# Designing an antibody Fv against an addiction module antitoxin

The target is an addiction module antitoxin from Gammaproteobacteria.

Target sequence: MNINFTDEFRQHVRRLGRRYRSIRGDLTSLLEQLEAGETPGDQIQGTGYTVYKARVKNSDARRGKTGGYRVIYYIQTESSVTLLAMYSKSDQADIGVEAVRRILGHHLERN

Starting Fv, with each chain numbered sequentially: VH: QVQLQQSGTELVMPGASVKMSCKASGYTFTKHFMHWVKQRPGQGLEWIGSIHPGFGVKSHNEKFKGKATLTVDESSSTAYMQLSSLTSEDSAVYFCSRVDGLTTAMAYWGQGTSVTVSS VL: DIVLTQSPAILSVSPGERVSFSCRASQNVENKLHWYQQRTNESPRLIIKYATTLHSGIPSRFSGSGSGTDFTLSINSVESEDIADYYCQQMKSNPKTFGGGTKLELK

Predicted structure:
């Protein structure tokens, strides 16, 4: 599987990375799974696309904080997966279907 | 066709550093992890670490932290590994490798770079 | 680290015999266990992926079985070109690790 990253996803990683220095390392397991064709996380229904929300451990989070990162990605083709968004659960409630539709719509209009 | 072409044999002195290359072709270099593997005669295979050229994320086997430094050059589709403070323990063949893209299995291998640390 | 123990260290066989290679993991690796063949002076060659799936282009005499911690590579009728070292590898968790290898040789 080819792994693609949107500019929005890269921007999210840069912003979070200012607080969480291990963020790129924390993504390693997810990226390895995606490269291998695995689809970790829960599928988000109702978007018109095959979209997943994956949980990623935040190794920089203080003890006692709940949650970690969430990564939104979709199966773009049989051979490619695209990472759309990343957020910290401590900063944001779980993403809803309408937010996912907006992210997808914005990405697809640019392509 | 995926190909990984590695740099040639290195004969180096103890205490020096060596930097070897792995040039990728036949796929988009920035979309897959590159792995590095050490093989000493009679000791089998050891995973050194990996780097994702498109995102810059690295992982190392703790045994090789401080010994091996992984970098990439996107414009030339080339991965690099530098070994520092060489000792006889570093005399080995070093492979670059990529997974097959539908599994975690290493399907593509370079031909290997032989490093000999002379006394 | 997940330790992979391969046994025996050496298998000596005649052409046409069936052989089996054992690999045991110190922790559950699910099906993320792969098998490689390495002939003298060559790079490793992927044989079996995900414990049981034959890699494209590998002869059907090769097969794999097992899951979790106990894995087997089998050759149902050894040919002379099968003379090589065989390694198992886990890709479940970091560091990725290989077994110590089993050498297949002719009697």
């Amino acid at each position: 599987m080819n792994i693609n990253f949107t500019d929005e996803f890269r921007q999210h990683v840069r912003r979070l990375g200012r607080r969480y220095r291990s963020i790129r390392g924390d993504l390693t397991s997810l990226l390895e799974q995606l490269e291998a064709g695995e689809t970790p996380g829960d599928q988000i229904q109702g978007t018109g696309y095959t979209v997943y929300k994956a949980r990623v451990k935040n190794s920089d989070a203080r003890r006692g904080k709940t949650g970690g990162y969430r990564v939104i990605y979709y199966i773009q083709t049989e051979s490619s997966v695209t990472l759309l968004a990343m957020y910290s659960k401590s900063d944001q409630a779980d993403i809803g279907v309408e937010a996912v539709r907006r992210i997808l719509g914005h990405h697809l209009e640019r392509n | 066709q995926v190909q990984l072409q590695q740099s040639g044999t290195e004969l180096v002195m103890p205490g020096a550093s060596v930097k070897m290359s792995c040039k990728a072709s036949g796929y988009t270099f920035t979309k897959h992890f590159m792995h590095w593997v050490k093989q000493r005669p009679g000791q089998g295979l050891e995973w050194i670490g990996s780097i994702h050229p498109g995102f810059g994320v690295k992982s190392h086997n703790e045994k090789f932290k401080g010994k091996a430094t992984l970098t990439v050059d996107e414009s030339s589709s080339t991965a690099y590994m530098q070994l520092s403070s060489l000792t006889s323990e570093d005399s080995a063949v070093y492979f670059c490798s990529r997974v097959d893209g539908l599994t975690t299995a290493m399907a593509y291998w370079g031909q290997g770079t032989s490093v000999t640390v002379s006394s | 680290d997940i330790v992979l123990t391969q046994s025996p260290a050496i298998l000596s066989v005649s052409p046409g015999e069936r052989v089996s290679f054992s690999c045991r993991a110190s922790q559950n690796v699910e099906n993320k266990l792969h098998w490689y063949q390495q002939r003298t002076n060559e790079s490793p060659r992927l044989i079996i992926k995900y414990a049981t799936t034959l890699h494209s282009g590998i002869p059907s005499r090769f097969s794999g079985s097992g899951s979790g911690t106990d894995f087997t590579l089998s050759i149902n009728s050894v040919e002379s070109e099968d003379i090589a070292d065989y390694y198992c590898q886990q890709m479940k968790s970091n560091p990725k690790t290989f077994g110590g290898g089993t050498k297949l040789e002719l009697k």

Every structure and binding outcome here is a computational prediction, and none has been measured.

## Trial 1: Heavy L102G

Q: What happens when heavy L102G removes a side chain from CDR-H3?

A: The substitution is expected to help and is carried forward. Leucine only grazes target M1, E35 and A36, whereas glycine forms a backbone-to-backbone hydrogen bond with E35. Neighboring heavy G101 loses its backbone bond to target M1. Glycine's flexibility may let the loop settle against the target helix.

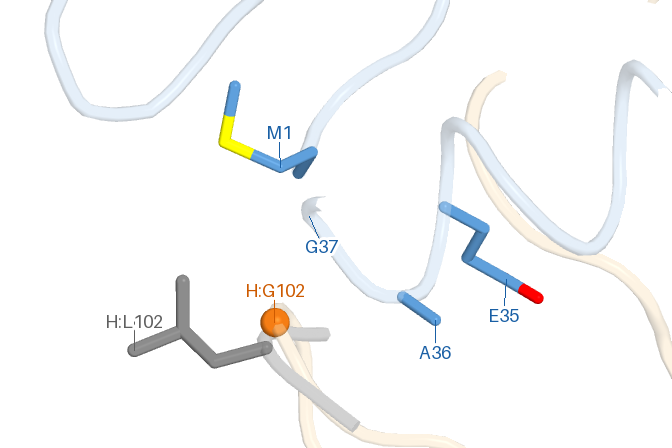
Heavy L102G, with the old residue in gray, the new one in orange, and target M1, E35, A36 and G37 in blue. Dashes in these pictures mark polar contacts in a single prediction; some don't hold up in repeat predictions, and the text doesn't count them.

## Trial 2: Heavy F55L

Q: How does heavy F55L, a smaller hydrophobic residue in CDR-H2, compare?

A: It ranks about the same, so the parent stays. Phenylalanine rests against target F5, F9, V13, R24 and L27, while leucine meets F5, F9 and L31. The backbone hydrogen bond to target R24 survives. Nearby packing is both gained and lost, so the changes may balance out.

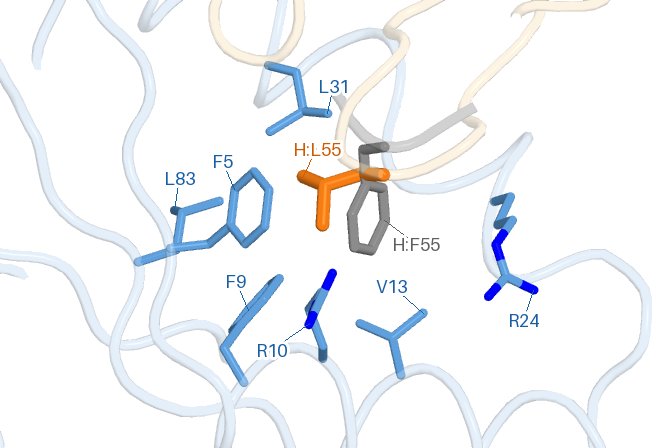
Heavy F55L among target F5, F9, R10, V13, R24 and L31.

## Trial 3: Heavy K31L

Q: What does heavy K31L do by making this CDR-H1 position hydrophobic?

A: It ranks far worse and is dropped. Lysine lies against target N2 and hydrogen-bonds to N4. The variant cannot be placed reliably on the target, so its contacts are unknown. Leucine may be a poor partner for these polar strand residues, since its side chain cannot hydrogen-bond.

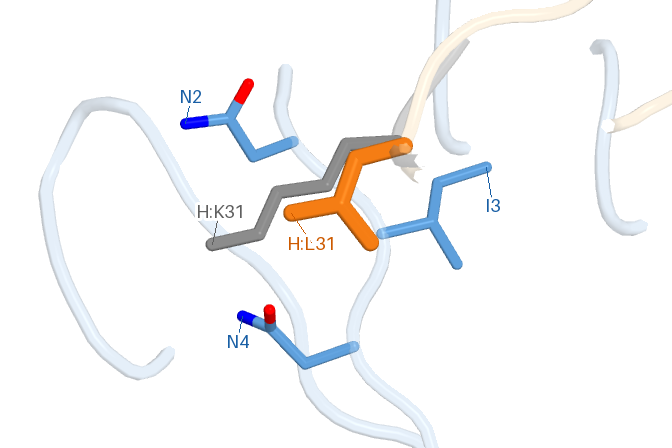
Heavy K31L, overlaid on the parent's pose, beside target N2, I3 and N4.

## Trial 4: Heavy F33I

Q: How does heavy F33I, trading a CDR-H1 ring for a branched side chain, fare?

A: The predicted effect is negative, and the parent stands. Phenylalanine spans target T28, L31, E32 and E35 along a helix. Isoleucine keeps the backbone hydrogen bond to E35 but no longer reaches T28. Heavy H52 and S59 pick up packing against the helix, apparently too little to replace the broad ring.

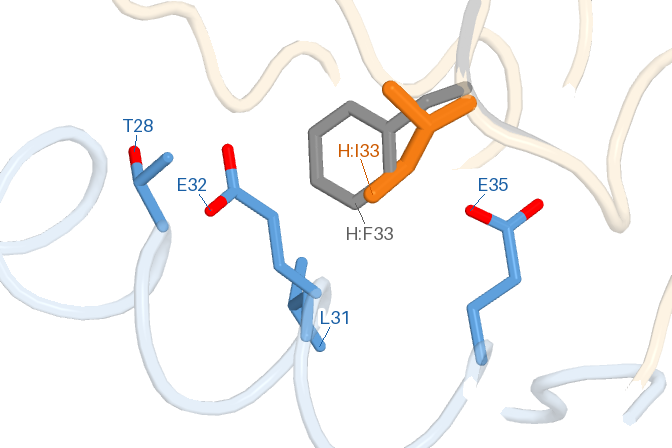
Heavy F33I against target T28, L31, E32 and E35.

## Trial 5: Heavy F33L

Q: What about heavy F33L, which branches farther from the backbone?

A: This is also expected to hurt and is set aside. Leucine retains the backbone bond to target E35, but its packing shrinks to E32 alone. Heavy H52 and S59 again gain contacts, while heavy F55 loses target L27. A flat ring seems to cover this helix better than either aliphatic shape.

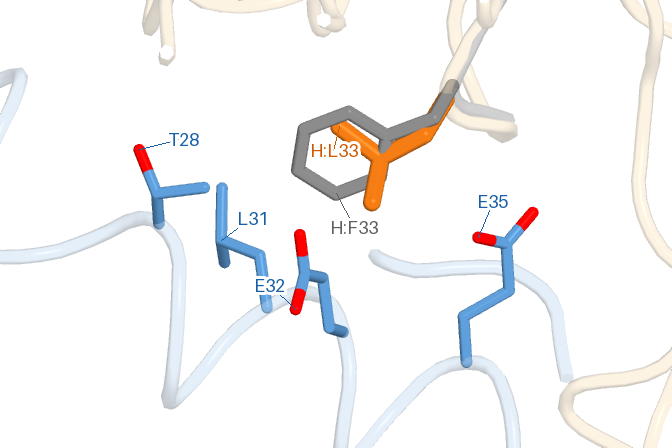
Heavy F33L beside target T28, L31, E32 and E35.

## Trial 6: Heavy F33W

Q: Where does heavy F33W, with a larger aromatic ring, rank?

A: It ranks far worse, so phenylalanine stays. Tryptophan touches the same target residues and keeps the backbone bond to E35, so the contacts do not explain the drop. Together with the smaller replacements, it suggests a site sensitive to both size and shape.

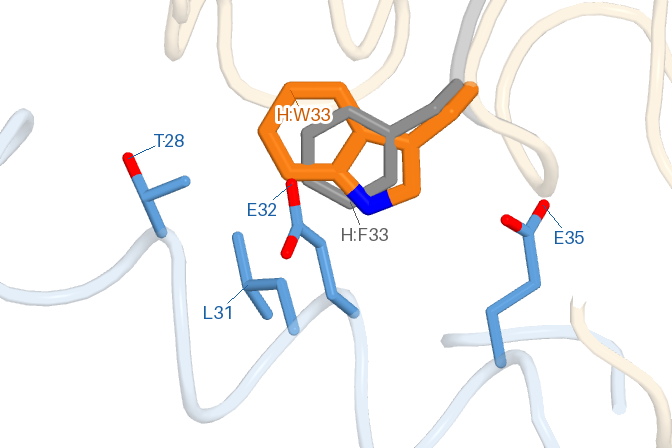
Heavy F33W with target T28, L31, E32 and E35.

## Trial 7: Heavy G56I

Q: What follows when heavy G56I adds a side chain to CDR-H2?

A: The predicted effect is positive, and this becomes the parent. Glycine has no consistent contact with the target, and isoleucine only brushes target R24. That explains little, though a beta-branched residue might steady the loop by restricting its backbone.

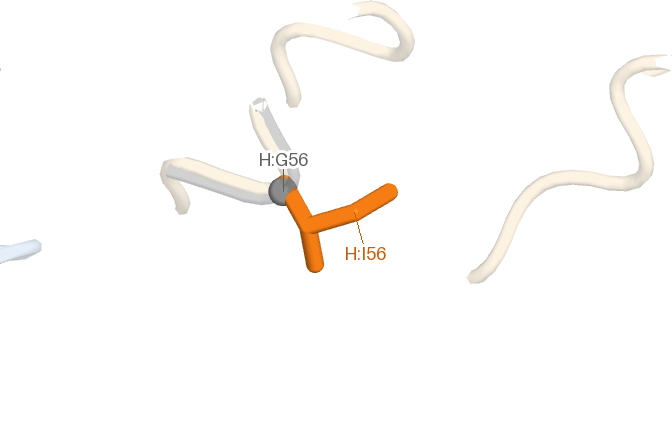
Heavy G56I, with no target residue near enough to show.

## Trial 8: Heavy K31S

Q: How does a small polar residue, heavy K31S, do in CDR-H1?

A: It ranks better and is kept. Serine preserves the packing against target N2, and a backbone-to-backbone hydrogen bond with I3 replaces lysine's bond to N4. A short side chain may let the loop approach the strand. Given leucine's result, polarity probably matters too.

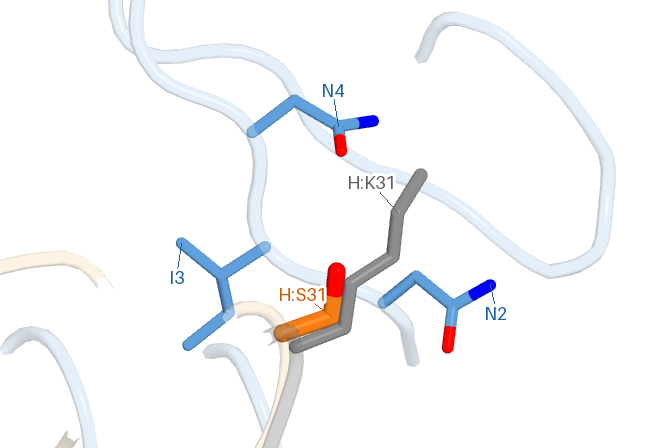
Heavy K31S alongside target N2, I3 and N4.

## Trial 9: Heavy G101E

Q: What is the effect of a negative charge in CDR-H3, through heavy G101E?

A: It is expected to hurt and is not kept. Glycine lightly touches target M1 and E35, while glutamate hydrogen-bonds to the M1 backbone. Heavy H32 gains packing against target N2, but both heavy H32 and G102 lose their hydrogen bonds to target E35. Repulsion between the glutamates could be responsible.

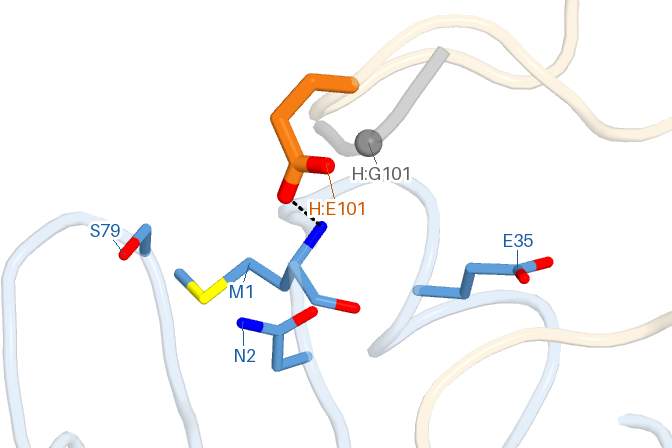
Heavy G101E near target M1, N2, E35 and S79.

## Trial 10: Light Y50L

Q: What happens when light Y50L replaces a tyrosine in CDR-L2?

A: The predicted effect is strongly negative, so tyrosine stays. It only skims target A36, and leucine makes no lasting contact. The heavy chain's contacts shift as well, growing around target N2 and N4 while heavy H32, H52 and F55 lose packing against target E35, F5 and R10, respectively. Tyrosine may therefore help position the Fv as a whole.

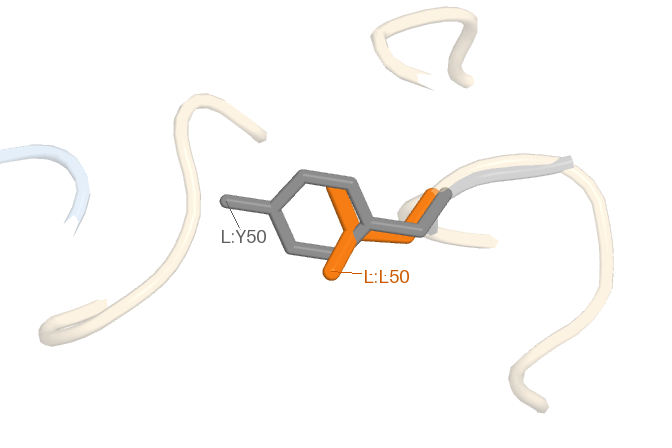
Light Y50L, with the parent overlaid on the new pose and no target residue close enough to draw.

## Trial 11: Light K96H

Q: How does light K96H in CDR-L3 compare with the parent?

A: It ranks worse and is discarded. Lysine forms a salt bridge with target E32, which histidine hardly reaches. Histidine is shorter and mostly uncharged at neutral pH, so the lost charge pairing is the likely cost.

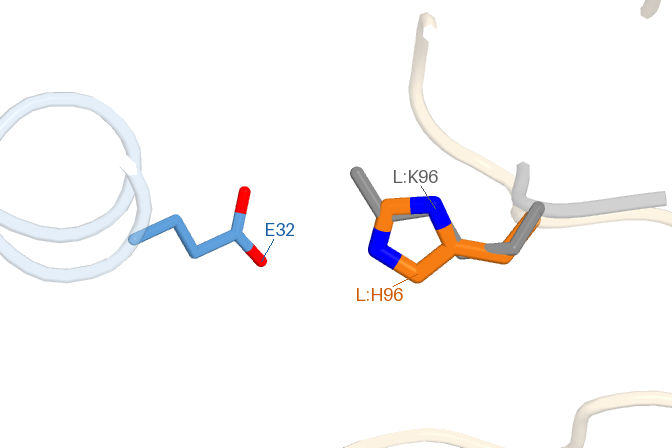
Light K96H beside target E32.

## Trial 12: Heavy H32N

Q: What does heavy H32N, one polar CDR-H1 residue for another, change?

A: The predicted effect is neutral, and the parent is retained. Histidine hydrogen-bonds to target N2 and E35 and also leans against E35. Asparagine keeps only the E35 hydrogen bond, which suggests that the other contacts add little here.

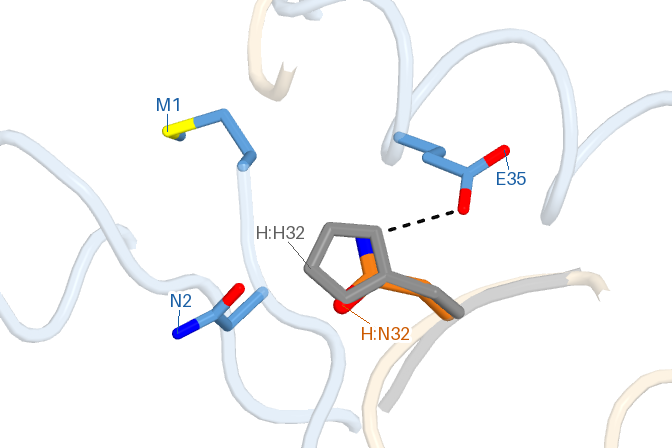
Heavy H32N with target M1, N2 and E35.

## Trial 13: Heavy V57D

Q: How does CDR-H2 respond to the acidic substitution heavy V57D?

A: It ranks about level with the parent, which stays. Valine sits against target R24, T28 and L31. Aspartate gives up R24, keeps the others and adds a hydrogen bond to T28, while heavy F55 loses contact with target R10. The new bond may offset the lost packing.

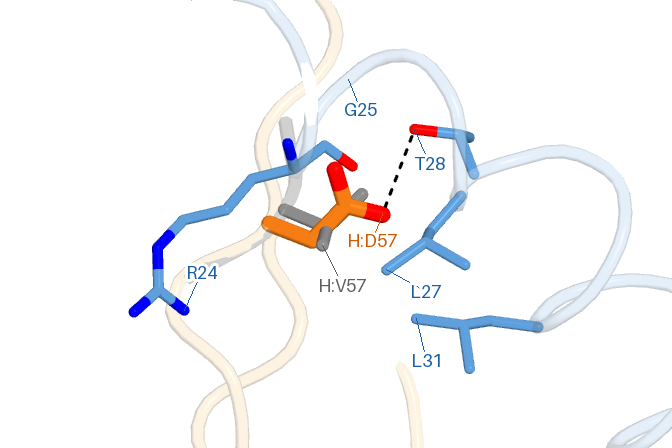
Heavy V57D among target R24, G25, L27, T28 and L31.

## Trial 14: Heavy F55L

Q: What does heavy F55L do now that the parent also carries heavy G56I and K31S?

A: This time it is expected to help, and it joins the parent. Phenylalanine contacts target F5, F9, R10, V13, R24 and L27, whereas leucine keeps only the F5 packing and the backbone bond to R24. These contacts do not account for the gain. Adjacent heavy I56 may alter what fits, though no variant separates its influence from that of heavy S31.

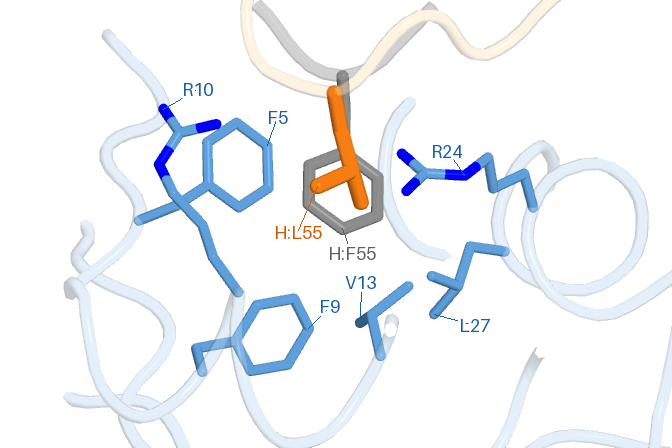
Heavy F55L with target F5, F9, R10, V13, R24 and L27.

## Trial 15: Heavy I56M

Q: How does heavy I56M, a longer and more flexible CDR-H2 side chain, fare?

A: Little change is expected, so isoleucine remains. Both residues just graze target R24. Heavy H52 and L55 gain packing against target L31, and heavy L55 also reaches target F9, without a clear benefit. Since methionine is unbranched, having a side chain here may matter more than branching.

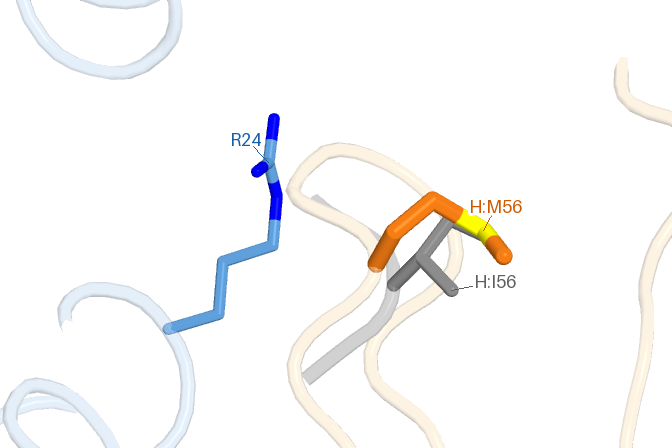
Heavy I56M next to target R24.

## Trial 16: Heavy G101N

Q: What comes of heavy G101N, an uncharged polar residue in CDR-H3?

A: It ranks about the same and is not adopted. Where glycine makes only glancing contact, asparagine rests against target M1 and hydrogen-bonds to its backbone. Heavy S31 and H32 gain contacts with target N2, but heavy H32 loses its bond to target E35. Unlike glutamate, asparagine spares the bond between heavy G102 and target E35, which may be why it is tolerated.

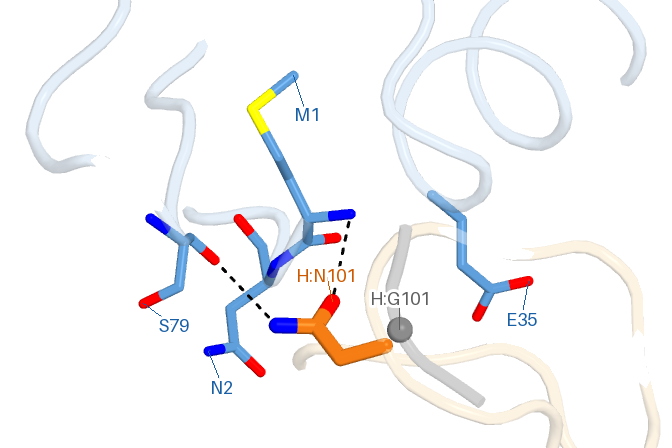
Heavy G101N near target M1, N2, E35 and S79.

## The resulting design

The best design comes from trial 14 and carries heavy K31S, F55L, G56I and L102G. It ranks far better than the start, and its interface is predicted with confidence.

Final Fv: VH: QVQLQQSGTELVMPGASVKMSCKASGYTFTSHFMHWVKQRPGQGLEWIGSIHPGLIVKSHNEKFKGKATLTVDESSSTAYMQLSSLTSEDSAVYFCSRVDGGTTAMAYWGQGTSVTVSS VL: DIVLTQSPAILSVSPGERVSFSCRASQNVENKLHWYQQRTNESPRLIIKYATTLHSGIPSRFSGSGSGTDFTLSINSVESEDIADYYCQQMKSNPKTFGGGTKLELK

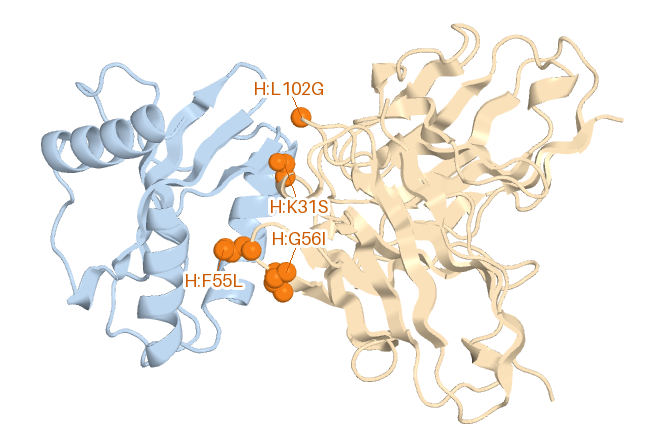
The whole final complex, with the target in pale blue, the binder in pale orange and side chains that differ from the start as orange spheres.

## What this target wants from a binder

Along the target helix from T28 to E35, the predictions favor phenylalanine at heavy 33 over both smaller aliphatic residues and tryptophan. Target E35 is a hub, contacted by heavy H32, F33, V99 and G102. Glycine suits heavy 102, and either histidine or asparagine supplies a hydrogen bond at heavy 32. Light K96 pairs with target E32 and is favored over histidine. Light K32 pairs with target E38, though no trial tests it.

At the target's N-terminal strand, the predictions favor a small polar residue at heavy 31. Heavy H52 and a hydrophobic residue at heavy 55 cover target F5, with leucine preferred only in the later parent. Heavy 56 does well with isoleucine or methionine, and heavy 57 accepts valine or aspartate.

The predictions argue against leucine at heavy 31, glutamate at heavy 101 near target E35, and leucine in place of light Y50, a residue that appears to matter far more than its faint contact suggests.